User: How does a binder cover a largely helical site where greasy side chains lie among charged ones? The target is a chemotaxis protein from Actinomycetaceae, possibly a single domain, and the minibinder has 94 residues.

Target: MISWDFGEVKKAQQDAASAQTTMQEITLNSPATGSEHQATLDEKVNKITHAVSVIAQILGFMQEGVDRADKAFREIDDKNKADIVASVRYLTASRKKPK

Starting binder: NPNLFLKNLVRKVRAKLKALEDEFDDDDDDDEIEELKKEFKKLIKKMKKKLDKIEKNPGDAIRTIAEMIKLTPEQLKPLLKILEKEEEKAKKKQ

Backbone model:
Amino acid sequence: MISWDFGEVKKAQQDAASAQTTMQEITLNSPATGSEHQATLDEKVNKITHAVSVIAQILGFMQEGVDRADKAFREIDDKNKADIVASVRYLTASRKKPK
Amino acid sequence: NPNLFLKNLVRKVRAKLKALEDEFDDDDDDDEIEELKKEFKKLIKKMKKKLDKIEKNPGDAIRTIAEMIKLTPEQLKPLLKILEKEEEKAKKKQ
């Protein structure tokens, strides 16, 4: 439970951004077939497009959850550091806000 | 509390997966894209297993989440190819 790898978090955040871009580039179009089944094909393509959109929303939730958890862990980790040098650098850093 | 954020994440994702799964339980004549429905259900099942893993192993949650994020778009690419085949079939039935 205590292993929170900030490098893995950054990688996950980058993968989430890449995945969102990939999902947005997915374009599903019903081809014009001239078939009497055109309306049914259109409806099926719309269902799949909606399902892809829901998956993209899920990836967005996961990215937000990772971001919020990372922020919480960073606050705890900063408090638990025993190294006064790190604490002094934090106090003297030009860190504008982690609010 | 990081565990609270993970619990909220899992709950929200489960709700979305359930809603999506219910959309595919619709009983209509979907023979033309039945393969697509099967592949979406497989993806949903895999995502549910990852959520279970997060709940059982919160210490590995970030790695499990990264796996979900990284693999999901890759698993959608074969579905797009299946859709292309179904569209080609619809053209030839004409």
């Amino acid at each position: 439970m205590i292993s929170w790898d900030f490098g893995e978090v950054k990688k996950a955040q980058q993968d989430a951004a890449s995945a969102q871009t990939t999902m947005q580039e997915i374009t599903l179009n019903s081809p014009a077939t001239g078939s009497e089944h055109q309306a049914t094909l259109d409806e099926k393509v719309n269902k799949i497009t909606h399902a892809v959109s829901v998956i993209a929303q899920i990836l967005g939730f996961m990215q937000e959850g990772v971001d919020r958890a990372d922020k919480a862990f960073r606050e705890i980790d900063d408090k638990n550091k025993a190294d006064i040098v790190a604490s002094v650098r934090y106090l003297t850093a030009s860190r504008k806000k982690p609010k | 509390n990081p565990n609270l954020f993970l619990k909220n994440l899992v709950r929200k994702v489960r709700a979305k997966l359930k809603a999506l799964e219910d959309e595919f339980d619709d009983d209509d004549d979907d023979d033309e894209i039945e393969e697509l429905k099967k592949e979406f259900k497989k993806l949903i099942k895999k995502m549910k297993k990852k959520l279970d893993k997060i709940e059982k192993n919160p210490g590995d949650a970030i790695r499990t989440i990264a796996e979900m994020i990284k693999l999901t778009p890759e698993q959608l690419k074969p579905l797009l190819k299946i859709l292309e085949k179904e569209e080609e079939k619809a053209k030839k039935k004409q």

Reply: It needs to bury hydrocarbon while leaving charges paired or in water. The starting binder lays its first helix along target Ile58, Phe61 and Met62, its second against Ile48 and Ile55, and its third across a stretch including Trp4, Met23 and Leu28. Every structure and effect described here is a computational prediction, not a measurement. Each mutant is built on and compared with the incumbent, the best design so far.

User: Would the binder bind better or worse after Asn3Tyr, Val13Ile and Gln94Ser?

Reply: Better, by prediction, and all three carry forward. In the first helix, Tyr3 finds target Ile2 and Phe73, where asparagine has no stable partner. The larger Ile13 reaches beyond target Ile58 to Phe61 and Met62, while terminal Ser94 gives up target Ser35. Added hydrophobic burial may explain the gain.

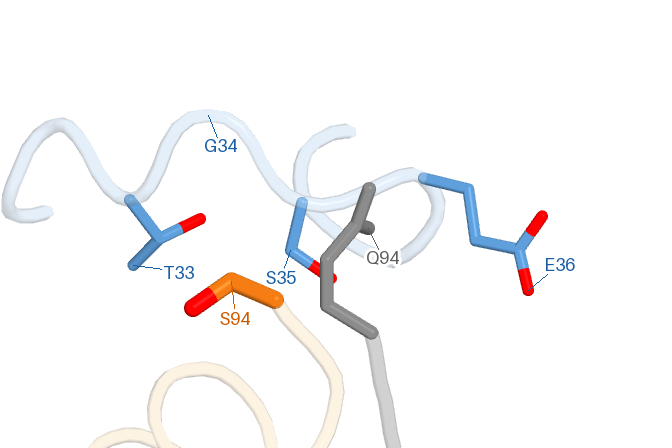
Gln94Ser near target Thr33 and Ser35, with the old side chain gray, the new orange and target residues blue. These views use one predicted model apiece and draw its polar contacts as dashes; the text follows the consensus of the predictions, so the two can differ.

User: Is the Leu9Phe, Lys16Phe mutant predicted to be the better binder?

Reply: No, predicted far worse. Phe9 adds target Gly65, but Phe16 loses lysine's hydrogen bond to target Gln57, and binder Leu6 and Leu17 lose contacts. Two rigid rings may crowd the first helix.

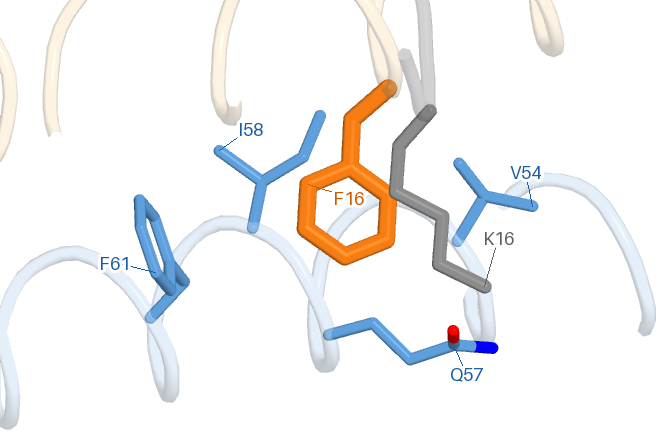
Lys16Phe beside target Gln57, Ile58 and Phe61.

User: Do Ile13Tyr, Ile65Trp and Glu86Asp reduce affinity?

Reply: Yes, predicted affinity falls sharply. Both isoleucines touch target Met62 in the incumbent, and Glu86 pairs with target Lys44. The mutant cannot be placed reliably, so crowding by the aromatics is only a guess.

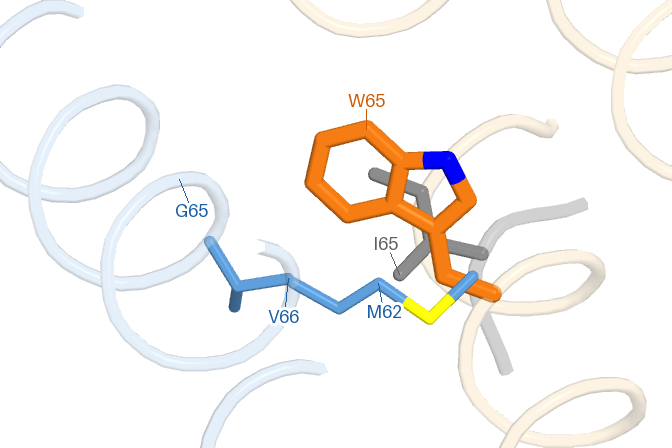
Ile65Trp with target Met62, Gly65 and Val66.

User: Assess whether Ile13Leu, Gly59Glu and Arg63Tyr damage binding.

Reply: They do; modelled binding suffers. Leu13 keeps isoleucine's partners, and Tyr63 gains a hydrogen bond to target Asp5. However, loop residue 59 loses its backbone hydrogen bond to target Ser3, and binder Ile65 leaves target Met62. The loop may need glycine's flexibility.

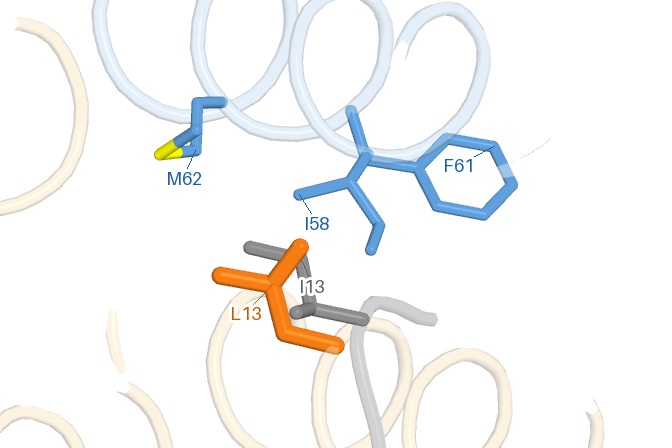
Ile13Leu among target Ile58, Phe61 and Met62.

User: What do Pro2Lys, Glu23Met and Glu32Ala do to the strength of the complex?

Reply: They are predicted to weaken it. Lys2 trades proline's nonpolar patch, target Ala72, Phe73 and Ile76, for Ile2. Met23 loses the hydrogen bond to target His50, and Ala32 the salt bridge to target Lys44. Any of these could matter.

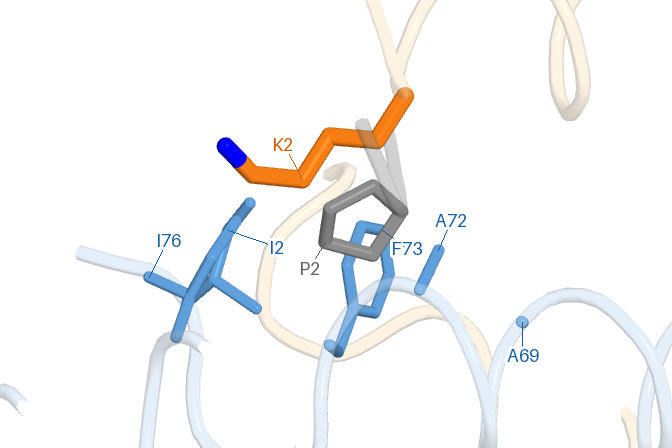
Pro2Lys with target Ile2, Ala72, Phe73 and Ile76.

User: Categorise Lys12Met with Ala90Tyr: affinity-enhancing, affinity-reducing or affinity-neutral.

Reply: Probably affinity-reducing, as computed. Met12 still meets target Phe61, while Tyr90 exchanges target Thr33 for His37, Leu41 and a hydrogen bond to Lys44. Packing lost at binder Phe5, Ile13 and Ile69 may outweigh that.

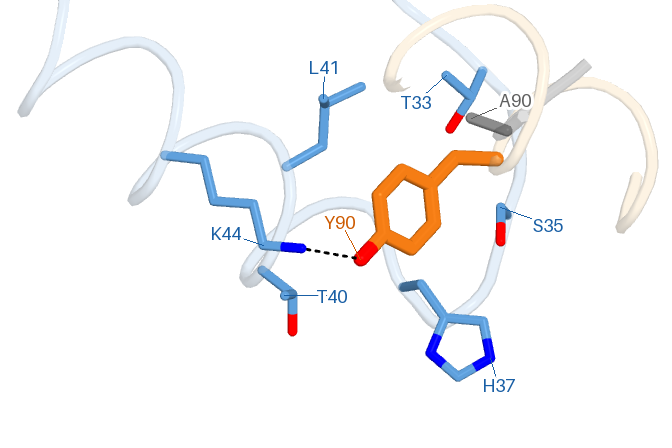
Ala90Tyr near target Thr33, His37, Leu41 and Lys44.

User: Would binding be better or worse after Leu9Met and Ile62Leu?

Reply: Better, in the prediction, and this mutant becomes the incumbent. Met9 keeps target Phe61 and Met62 and adds Gly65. In the third helix, Leu62 retains target Trp4, Glu8 and Val9 but releases Val66. Both stay hydrophobic, suggesting improved shape fit, though neither is tested alone.

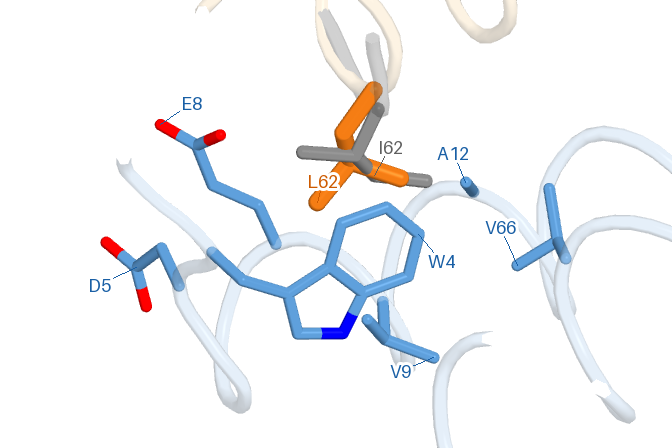
Ile62Leu beside target Trp4, Glu8, Val9 and Val66.

User: Is the Tyr3His, Glu86Met, Glu87Arg mutant predicted to bind better?

Reply: No, predicted worse. His3 shifts from target Phe73 to Ile2, and Met86 loses the salt bridge to target Lys44. Arg87 gains a hydrogen bond to the backbone of target Asn29, apparently too little to compensate.

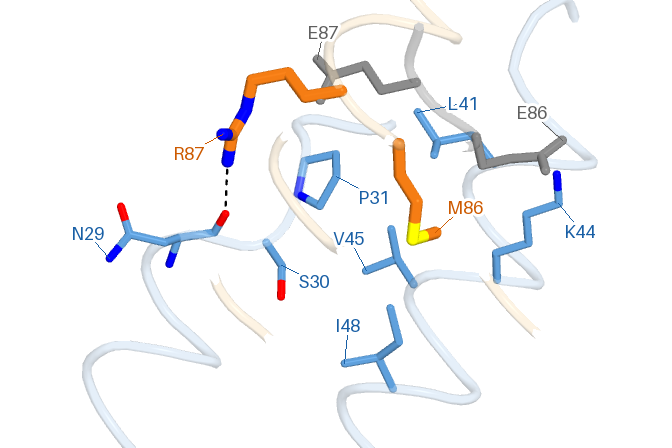
Glu86Met and Glu87Arg near target Asn29, Pro31, Leu41 and Lys44.

User: Do Phe24Arg and Glu87Pro reduce affinity?

Reply: No, predicted affinity seems steady, and the incumbent stays. Phe24 only grazes target Lys47, and Arg24 finds no lasting partner. Pro87 drops glutamate's contact with target Pro31, which therefore looks dispensable.

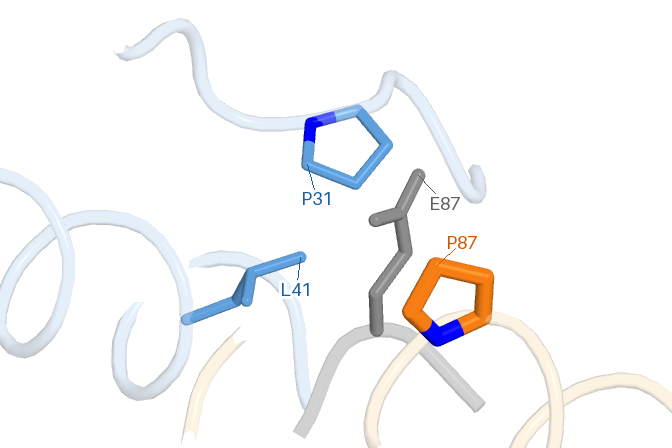
Glu87Pro with target Pro31 and Leu41.

User: Assess whether Lys12Arg, Phe24Tyr and Leu83Tyr damage binding.

Reply: They don't; computed binding improves, and all three join the incumbent. Arg12 preserves lysine's contact with target Phe61 and salt bridge to Glu64, while Tyr24 has no regular partner. In the third helix, Tyr83 keeps target Val45, exchanges Lys44 and Ile48 for Leu28 and Leu41, and hydrogen-bonds to the Asn29 backbone. A ring with a polar tip plausibly suits this meeting of helix and loop, though its contribution is not isolated.

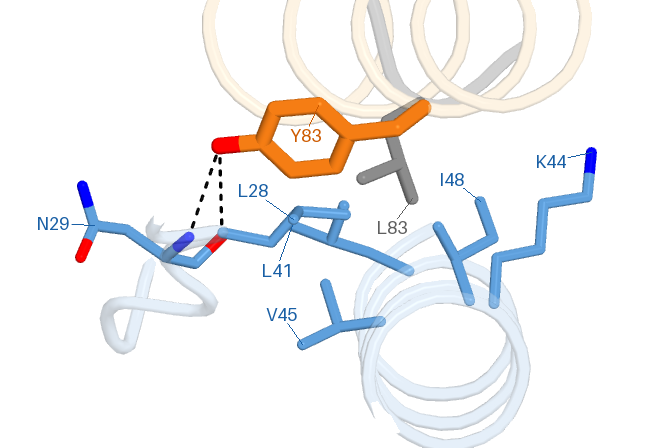
Leu83Tyr among target Leu28, Asn29, Leu41 and Val45.

User: What do Glu23Asp, Leu36Phe and Glu86Gln do to the complex?

Reply: They weaken it, according to the prediction. Asp23 keeps its hydrogen bond to target His50 but no longer lies against it. In the second helix, Phe36 trades target Lys44 for Ala51. Gln86 replaces the salt bridge to target Lys44 with a hydrogen bond and leaves Thr40 and Leu41. The cost may be shared.

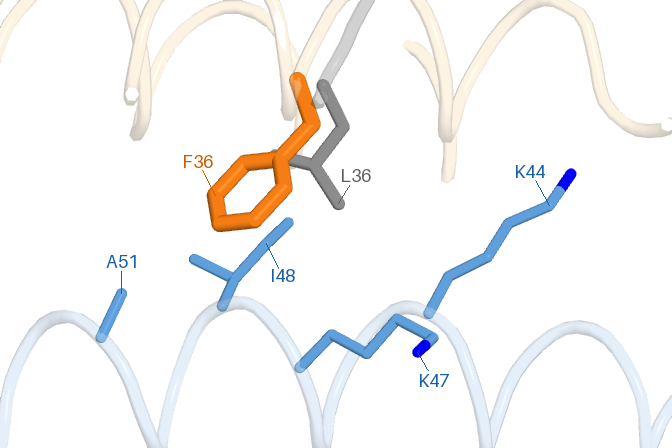
Leu36Phe beside target Lys44, Lys47, Ile48 and Ala51.

User: Categorise Phe5Tyr with Ile65Ser by its effect on affinity.

Reply: Affinity-reducing, as modelled. Tyr5 keeps target Arg68 and Ala69 and adds Ala72. Small, polar Ser65 scarcely reaches target Met62 and Val66, which isoleucine covers, so lost hydrophobic packing is a likely cause.

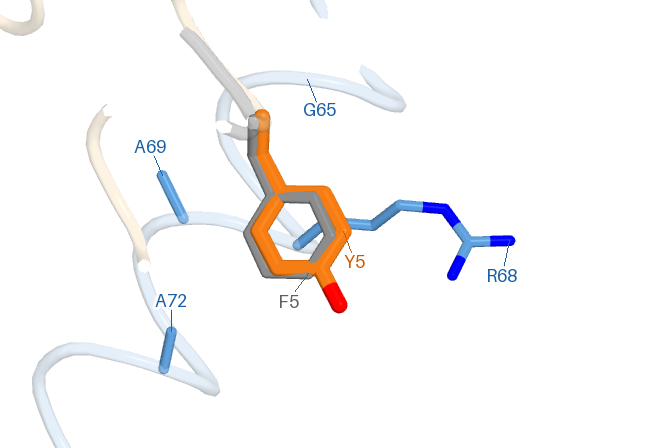
Phe5Tyr near target Arg68, Ala69 and Ala72.

User: Would the binder bind better or worse after Phe5Pro and Lys93Leu?

Reply: Neither; it is expected to be similar, so the incumbent stands. Pro5 still meets target Arg68 and Ala69, and proline is often tolerated near a helix's start. In the tail, Leu93 loosens lysine's contact with target Ser35.

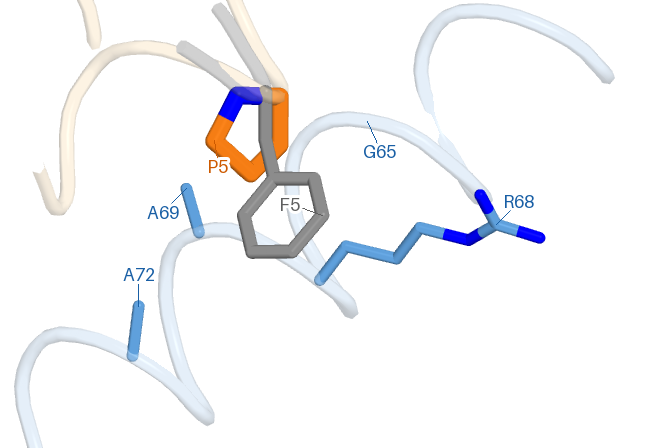
Phe5Pro beside target Arg68 and Ala69.

User: Is the Ile33Ala, Leu43Phe, Glu86Leu mutant predicted to be the better binder?

Reply: No, predicted comparable, and it is not kept. Ala33 loses target Glu43, while Phe43 rests on target Ile55 as leucine does. Leu86 touches target Lys44 without a salt bridge, but binder Asp30 forms one, perhaps compensating.

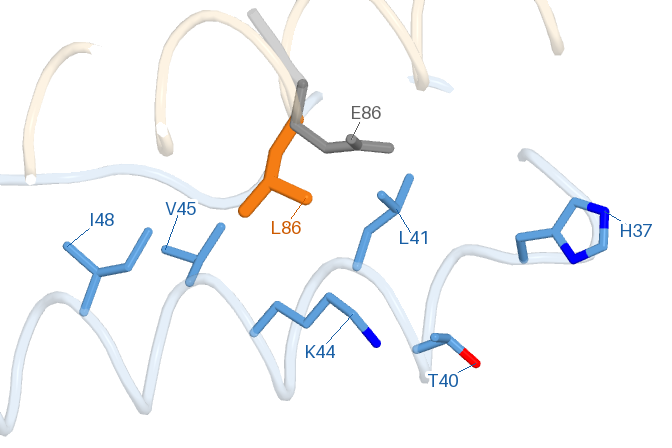
Glu86Leu near target Thr40, Leu41 and Lys44.

User: Do Phe5Tyr, Phe40Ile and Leu79Thr reduce affinity?

Reply: No, computed affinity holds about level, and the incumbent remains. Ile40 withdraws from target Lys47 and only brushes Ala51, while Thr79 keeps target Ile48. Tyr5 again adds target Ala72, and its tolerance here points toward Ile65Ser as the earlier problem.

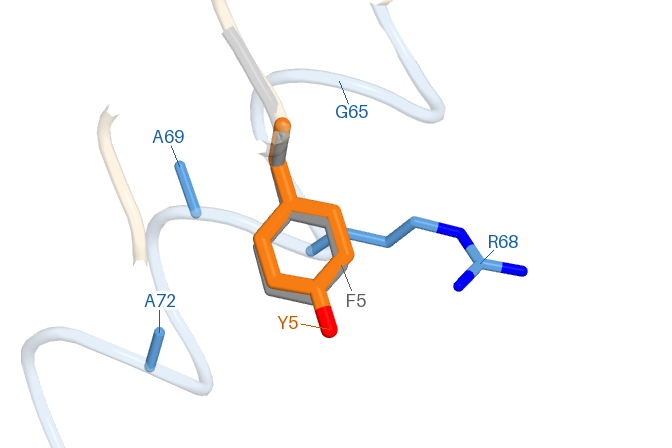
Phe5Tyr with target Gly65, Arg68, Ala69 and Ala72.

User: Assess whether Phe5Pro and Ile65Val damage binding.

Reply: They don't; predicted binding is stable, though neither is adopted. Pro5 keeps phenylalanine's partners, and Val65 still covers target Met62 and Val66. A smaller branched hydrocarbon seems sufficient there.

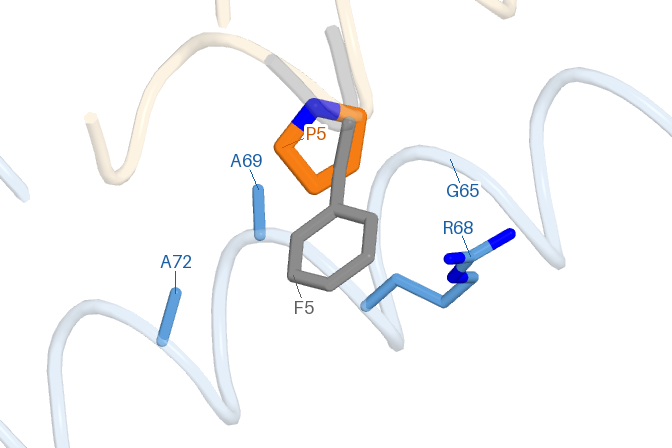
Phe5Pro with target Gly65, Arg68 and Ala69.

User: What do Pro73Tyr and Glu86Ile do to the strength of the complex?

Reply: Nothing notable is predicted, leaving the incumbent unchanged. Tyr73 keeps target Ala19, hydrogen-bonds to its backbone and adds Thr22. Ile86 gives up the salt bridge to target Lys44, but binder Asp30 and Glu32 pair with that lysine instead.

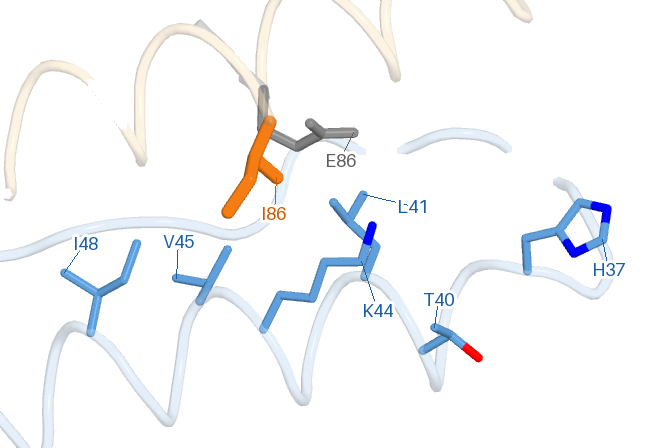
Glu86Ile near target Thr40, Leu41 and Lys44.

User: Which design is best overall?

Reply: The one carrying Asn3Tyr, Leu9Met, Lys12Arg, Val13Ile, Phe24Tyr, Ile62Leu, Leu83Tyr and Gln94Ser. It is predicted to bind far better than the start, with a confidently modelled interface.

Final binder: NPYLFLKNMVRRIRAKLKALEDEYDDDDDDDEIEELKKEFKKLIKKMKKKLDKIEKNPGDALRTIAEMIKLTPEQLKPLLKIYEKEEEKAKKKS

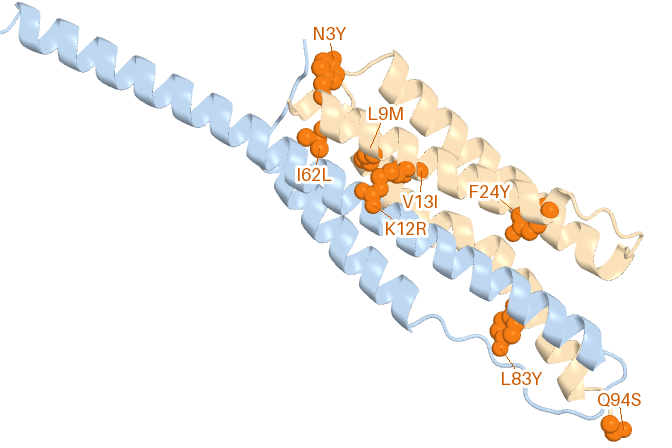
The whole final complex, with the target pale blue, the binder pale orange and side chains that differ from the start as orange spheres.

User: What does this target want from a binder?

Reply: The predictions favor medium-sized hydrophobic side chains over the target's Ile58, Phe61, Met62 and Val66 patch: binder Met9, Ile13, and isoleucine or valine at 65. They also favor binder Leu62 against target Trp4, Pro2 and Tyr3 around target Phe73 and Ile2, and Tyr83 reaching the target's Asn29 backbone.

Along the polar margin, the favored design pairs binder Arg12 with target Glu64, binder Lys16 with target Gln57, and binder Glu23 with target His50. An acidic partner for target Lys44 may help, but it need not be binder Glu86. Binder positions 5 and 24 appear permissive.

The predictions argue against serine at binder position 65 and, most strongly, against aromatic pairs at 9 and 16 or at 13 and 65. Because every mutant combines substitutions, each single-position preference remains an inference.